Designing a nanobody against an enterobacterial AMP-binding protein

The site on this AMP-binding protein from Enterobacteriaceae posed a problem of mixed chemistry. Its helices and loops presented a tyrosine ring, a charged arginine, glutamines, nonpolar side chains and exposed backbone. A binder had to cover the greasy parts while giving buried polar groups a replacement for the water they lost. All structures and outcomes here were computed, and none was measured.

Target, possibly one domain of the protein: DAVERVARYLRQQGIGRGQVVGIIAEHSAQTVMVIYGILRCGAAFLPLNPALPTTRLYAMCRKAQVAHILYDPAMHELTQALALPASSLLQALATSALARE

Starting nanobody: QVQLVESGGGLVQPGGSLRLSCAASGSLSSLDTVGWYRQAPGEQRESVASMFSGGQIPYADSVKGRFTISRDNAKNTVALQMNSLKPEDTAVYYCHAIDYSPDDLRYYWGQGTQVTVSS

Computed backbone of the complex, before any changes:
Amino acid sequence: DAVERVARYLRQQGIGRGQVVGIIAEHSAQTVMVIYGILRCGAAFLPLNPALPTTRLYAMCRKAQVAHILYDPAMHELTQALALPASSLLQALATSALARE
Amino acid sequence: QVQLVESGGGLVQPGGSLRLSCAASGSLSSLDTVGWYRQAPGEQRESVASMFSGGQIPYADSVKGRFTISRDNAKNTVALQMNSLKPEDTAVYYCHAIDYSPDDLRYYWGQGTQVTVSS
Repeated sequence: DAVERVARYLRQQGIGRGQVVGIIAEHSAQTVMVIYGILRCGAAFLPLNPALPTTRLYAMCRKAQVAHILYDPAMHELTQALALPASSLLQALATSALARE
Repeated sequence: QVQLVESGGGLVQPGGSLRLSCAASGSLSSLDTVGWYRQAPGEQRESVASMFSGGQIPYADSVKGRFTISRDNAKNTVALQMNSLKPEDTAVYYCHAIDYSPDDLRYYWGQGTQVTVSS
């Protein structure tokens, strides 16, 4: 299911226990499943509200030592400003369906 | 204020290696983040590797185990060692730096250097 797909994706990225994944996404059932996927792979999550100033989002990521960001595609430019590896939520949710990559 | 100049790009066969270097006109040791982005044709820029002042060095998943970022504060340079190169690594690689304060973020970018991985 969606939770396991996200967890598998993150493990493939080398993400697990002791690491933090940032989320820049709208509130939705899809986002909740992504959060559970982060927890399933042993990582913690950090919600990053895109309405906050970029300086604050950057500071939050630095303080929490965020290792990876999962984001709604509409937030790509904001996400890139944070200088961290990132993938869209859709890519993480689609990982098992795209195993040929 | 800070100018960044990349070098070391070029054409290489799959499986090969390249070392990119980035020289700065201002002190890199005073900046919060130094690192590398890349942009493949038709795509937006993506972070490849960043070296944060707190010691964290996140890498993009597609380059983990193959690329290594390093900094030489005495020479005021940052480098990206790229091993086991694949055609999908073909992109313009940009050195970048971030000057962070609680009130402001300033981004510095180099002009980019082309890396082409092709048979």

Residues are numbered sequentially along each chain, without an antibody numbering scheme. Each round edited the nanobody and compared the result with the parent, the best design up to that point.

1. P58Q changed a CDR2 proline that rested against target P85. The variant ranked worse. The glutamine only grazed target V66, A67 and L84, and binder Y37 no longer packed against target Q80. A compact, rigid ring probably suited this largely nonpolar loop better than a flexible amide.

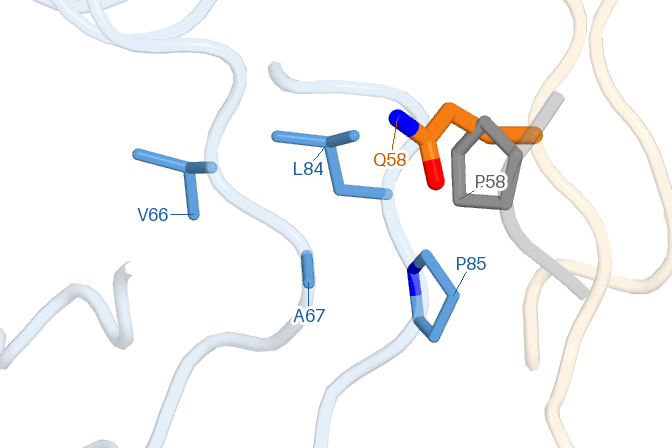
P58Q near target V66, A67, L84 and P85, with the old side chain gray, the new one orange and target residues blue. These views use one predicted model apiece and draw its polar contacts as dashes; only those that persist from model to model count as bonds in the text.

2. S53T altered a CDR2 serine hydrogen-bonded to target R62, and I98F a CDR3 isoleucine lying against target Y58. Together they ranked far worse, and the complex could not be modelled with confidence. Both edits added bulk, so crowding was plausible, but neither could be singled out.

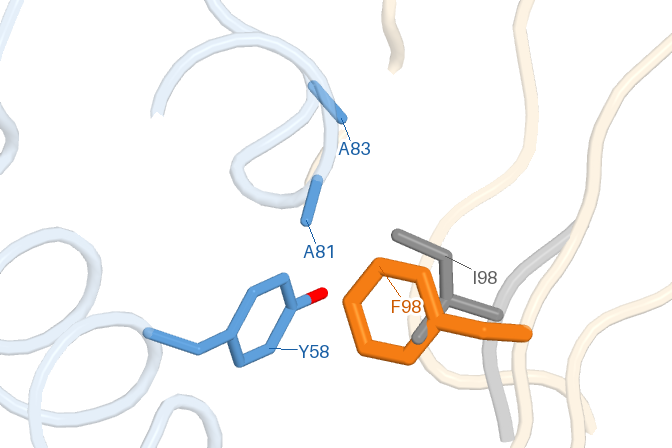
I98F overlaid on the parent's pose, with target Y58, A81 and A83.

3. D32N changed a CDR1 aspartate that hydrogen-bonded to target Y58, formed a salt bridge with target R62 and lay against both. Y107P changed a CDR3 tyrosine that touched target A81 and hydrogen-bonded to its backbone. This design ranked far worse, with no reliable placement. Asparagine removed the charge, while proline removed the hydroxyl and constrained the backbone; either might have been responsible.

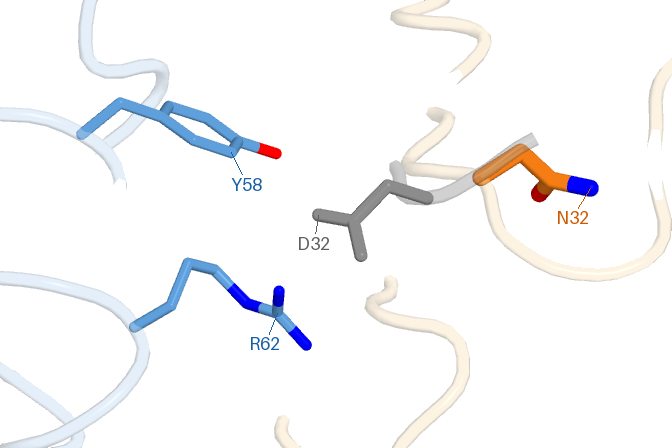
D32N overlaid on the parent's pose, with target Y58 and R62.

4. Y100W and L105E both fell in CDR3, where the tyrosine covered target Y58 and A59 and the leucine met target T54, T55 and Y58. The pair ranked far worse and left the pose uncertain. Burying a carboxylate in place of leucine could have been costly, though the larger ring might also have fitted poorly.

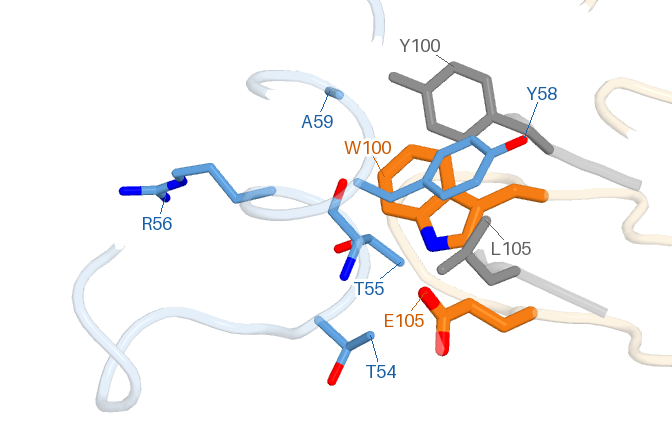
Y100W and L105E overlaid on the parent's pose, with target T54, T55, R56, Y58 and A59.

5. F52V shrank a CDR2 phenylalanine nestled against target R62, A83 and L84, while Y107H replaced the tyrosine bonded to the backbone of target A81. The result ranked worse, without a dependable model of the complex. Valine may have left nonpolar surface uncovered, but the histidine's share was unknown.

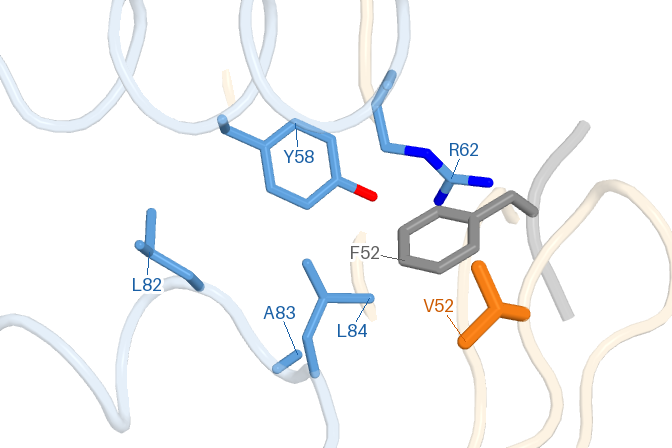
F52V with target Y58, R62, L82, A83 and L84.

6. H96Q changed a CDR3 histidine that only brushed target A83, and L105E again replaced the leucine against target T54, T55 and Y58. The design ranked far worse, and no trustworthy pose emerged. Sharing this outcome with round 4 cast suspicion on the glutamate, without isolating it.

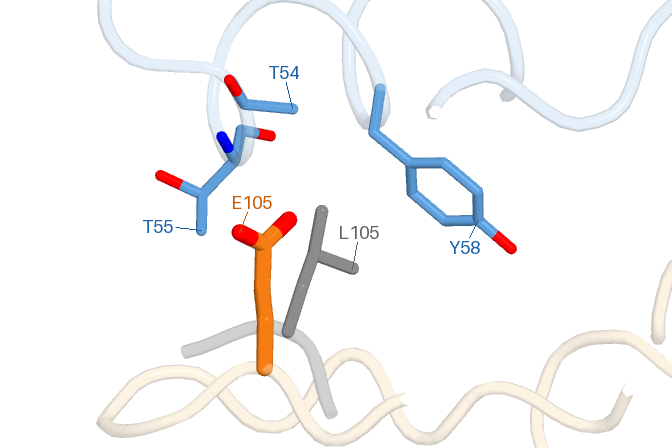
L105E overlaid on the parent's pose, with target T54, T55 and Y58.

7. D32W replaced the aspartate that engaged target Y58 and R62, and L105N made the leucine beside target T54, T55 and Y58 polar. The combination ranked far worse, its placement unresolved. Both edits altered partners of the target tyrosine, so either could have disturbed the fit around it.

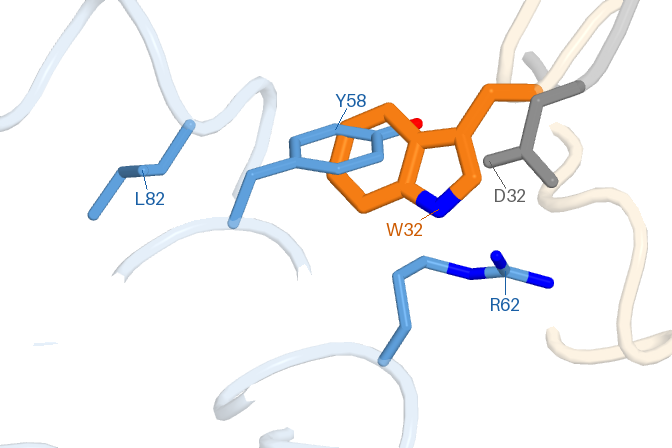
D32W overlaid on the parent's pose, with target Y58, R62 and L82.

8. D32W was then made alone, at the aspartate linking target Y58 and R62. It too ranked far worse and gave no credible pose, so this edit sufficed without L105N. A bulky, neutral indole presumably could not stand in for a small carboxylate between a hydroxyl and a positive charge.

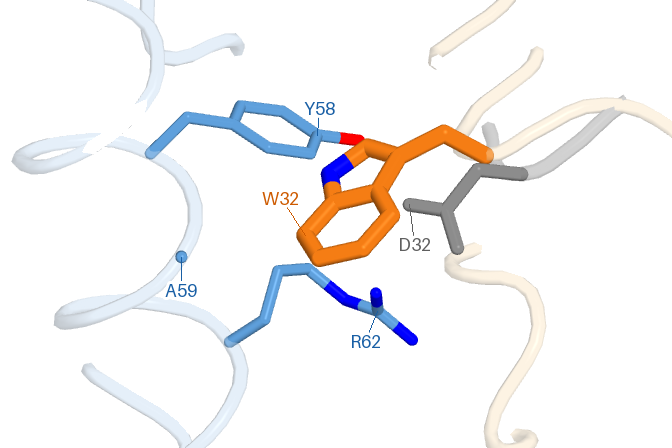
D32W overlaid on the parent's pose, with target Y58, A59 and R62.

9. Y59K changed a CDR2 tyrosine at the fringe of target P85, and Y100S trimmed the tyrosine over target Y58 and A59. The variant ranked about the same, and the parent was kept. The lysine still skimmed target P85, and the serine touched target Y58 but not A59. Binder Y37 and F52 lost their packing against target Q80 and A83, respectively, and binder K64 lost its hydrogen bond to the backbone of target Q13. Apparently neither tyrosine ring was essential.

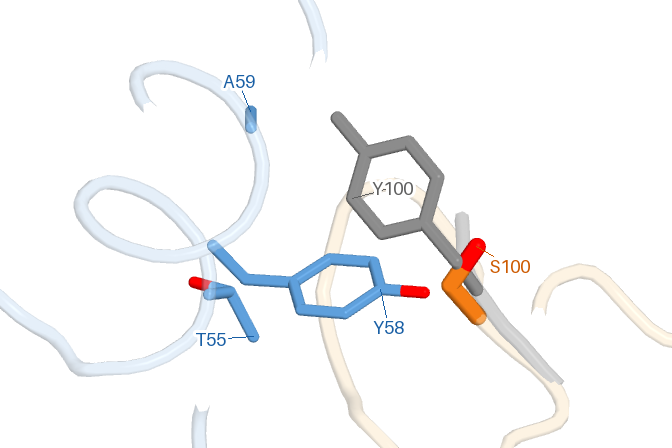
Y100S with target T55, Y58 and A59.

10. F52E put an acid in place of the phenylalanine against target R62, A83 and L84. It ranked far worse, and the prediction settled on no convincing pose. Despite the nearby arginine, this position seemed to need broad nonpolar contact, a reading that also fitted the valine of round 5.

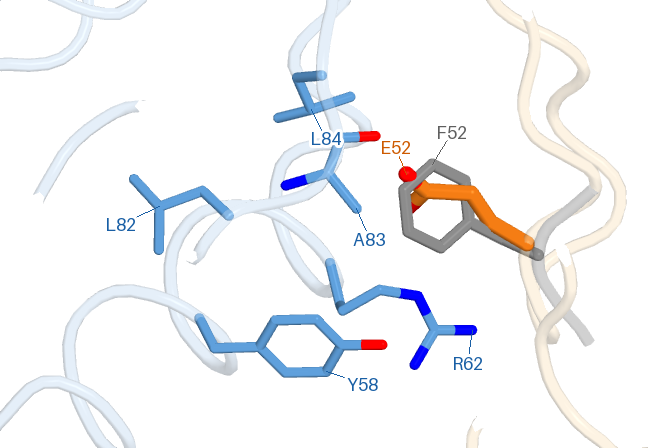
F52E overlaid on the parent's pose, with target Y58, R62, L82, A83 and L84.

11. Y59L and Y100K revisited the tyrosine skimming target P85 and the one covering target Y58 and A59. This pair ranked better, and both edits passed into the new parent. The leucine remained marginal to target P85, while the lysine lay against target Y58 without touching A59. These contacts did not explain the gain, and neither edit could claim it alone.

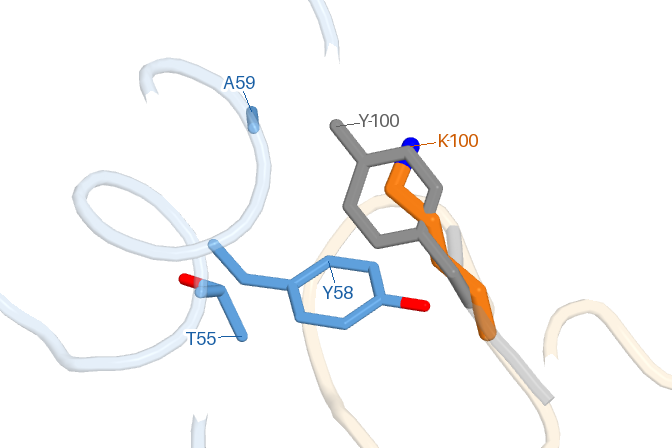
Y100K with target T55, Y58 and A59.

12. D32L replaced the aspartate, which in this parent touched and hydrogen-bonded to target Y58 but lacked the salt bridge. The edit ranked far worse, with no secure placement. Leucine is much nearer aspartate's size than tryptophan is, which suggested that polar chemistry mattered here and bulk was not the whole problem.

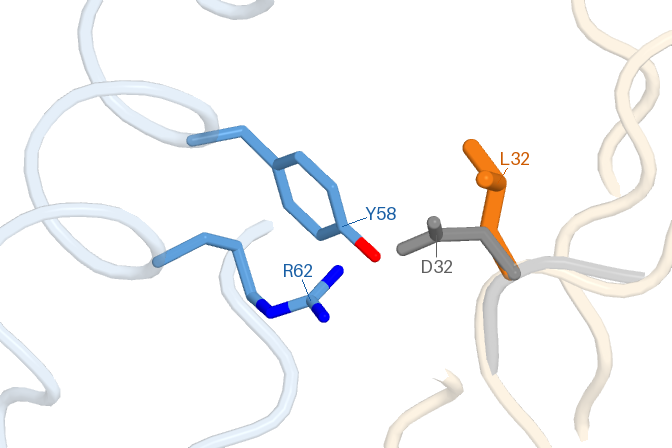
D32L overlaid on the parent's pose, with target Y58 and R62.

13. Q56R changed a CDR2 glutamine that now lay along target Q65 and hydrogen-bonded to the backbone of target V66. Y107N shortened the tyrosine bonded to the backbone of target A81. The design ranked better and became the parent, carrying both edits. The arginine kept the glutamine's contacts, and the asparagine touched target A81 without the hydrogen bond. Elsewhere, binder R45 gained a hydrogen bond to target Q80 and binder S50 settled against target A83, while binder K64 lost its bond to target Q13. A small shift in seating may have helped, though which edit caused it was unclear.

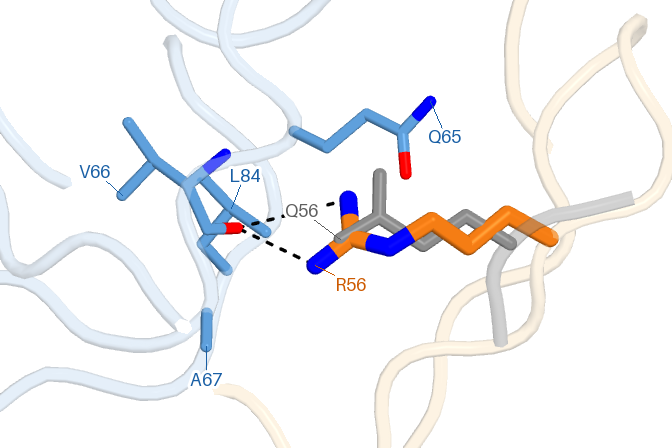
Q56R with target Q65, V66, A67 and L84.

14. D32Y replaced the aspartate, by now bonded to target Y58 and again paired with R62, while N107F replaced the asparagine touching target A81. The variant ranked far worse and could not be placed reliably. Losing the carboxylate was the likelier cause, given rounds 8 and 12, but the phenylalanine was not tested separately.

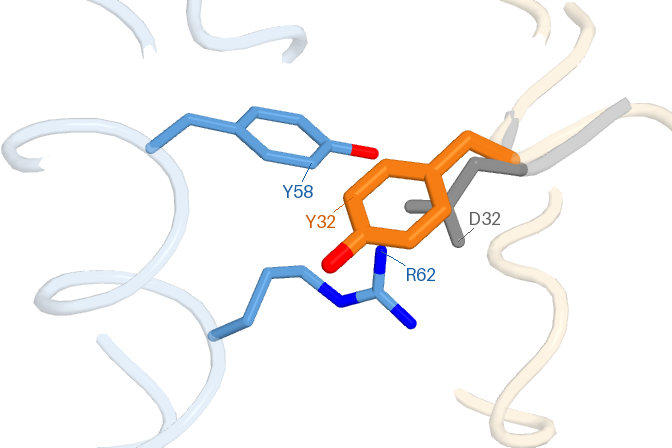
D32Y overlaid on the parent's pose, with target Y58 and R62.

15. S50G and S53D edited CDR2 serines, the first touching target A83 and hydrogen-bonding to its backbone, the second hydrogen-bonding to target R62. The pair ranked far worse, leaving the pose in doubt. Glycine removed a hydroxyl, and the new aspartate might have repelled binder D32 near the same arginine; the effects could not be separated.

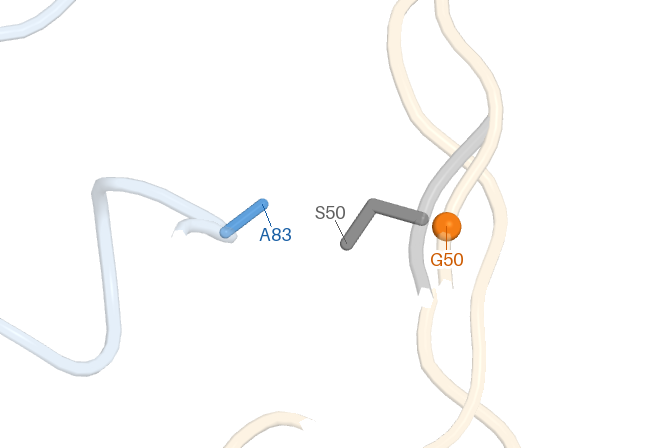
S50G overlaid on the parent's pose, with target A83.

16. K100H changed the CDR3 lysine resting against target Y58. It ranked better and was carried forward. The histidine kept that contact, pressed against target T55 and hydrogen-bonded to both its side chain and its backbone. The backbones of binder S101 and D104 also gained hydrogen bonds to that threonine. A compact ring able to donate and accept probably anchored the loop in a way that tyrosine, serine and lysine had not.

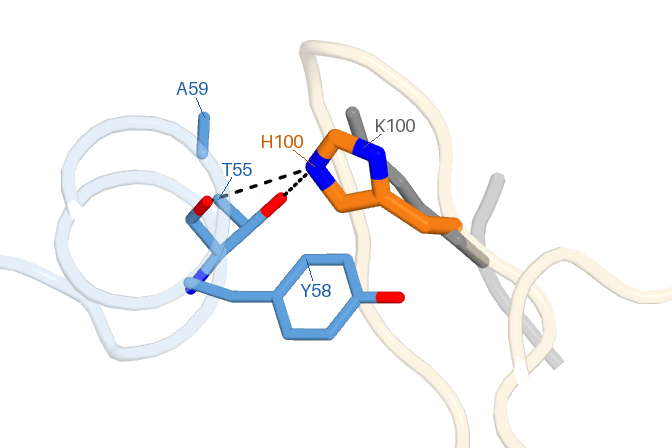
K100H with target T55, Y58 and A59.

17. S50D replaced the serine that sat against target A83 and hydrogen-bonded to its backbone. This ranked far worse, with no believable pose. The serine probably donated to a backbone carbonyl in a confined space, which neither a charged aspartate nor the glycine of round 15 could do.

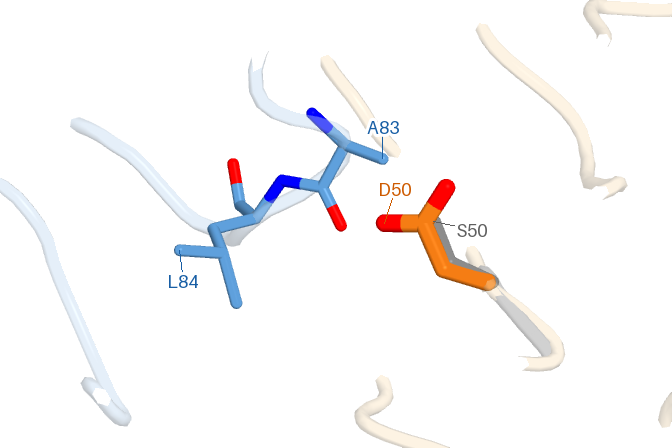
S50D overlaid on the parent's pose, with target A83 and L84.

The best design overall came from round 16 and differed from the start by Q56R, Y59L, Y100H and Y107N. It ranked far better than the starting nanobody, and its interface was predicted with confidence.

Final nanobody: QVQLVESGGGLVQPGGSLRLSCAASGSLSSLDTVGWYRQAPGEQRESVASMFSGGRIPLADSVKGRFTISRDNAKNTVALQMNSLKPEDTAVYYCHAIDHSPDDLRNYWGQGTQVTVSS

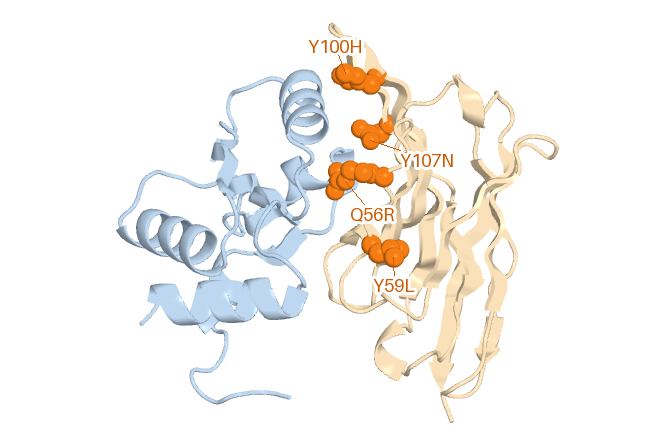
The final complex, with the target pale blue, the binder pale orange and side chains that differ from the start as orange spheres.

The predictions favored a binder that surrounded target Y58 and R62 with complementary chemistry. That meant a small acid at binder position 32, hydroxyls at T33 and S53, and a broad nonpolar ring at F52, spanning target R62 and L84. Binder I98 and L105 supplied aliphatic contact with target Y58, although neither was edited alone. At position 100, histidine was favored, covering target Y58 while hydrogen-bonding to T55.

Along target Q80 to P85, the models favored a small hydrogen-bond donor at binder position 50 and proline at 58, with framework Y37, Q44 and R45 bonding to the stretch from target H76 to A83. Binder R56, L59 and N107 belonged to the preferred design, but their individual worth remained unknown.

The clearest things to avoid, by these predictions, were nonpolar or bulky replacements for binder D32, an acid at 50 or 52, and glutamine at 58. Polar replacements for binder L105 were also suspect, on evidence from paired edits only.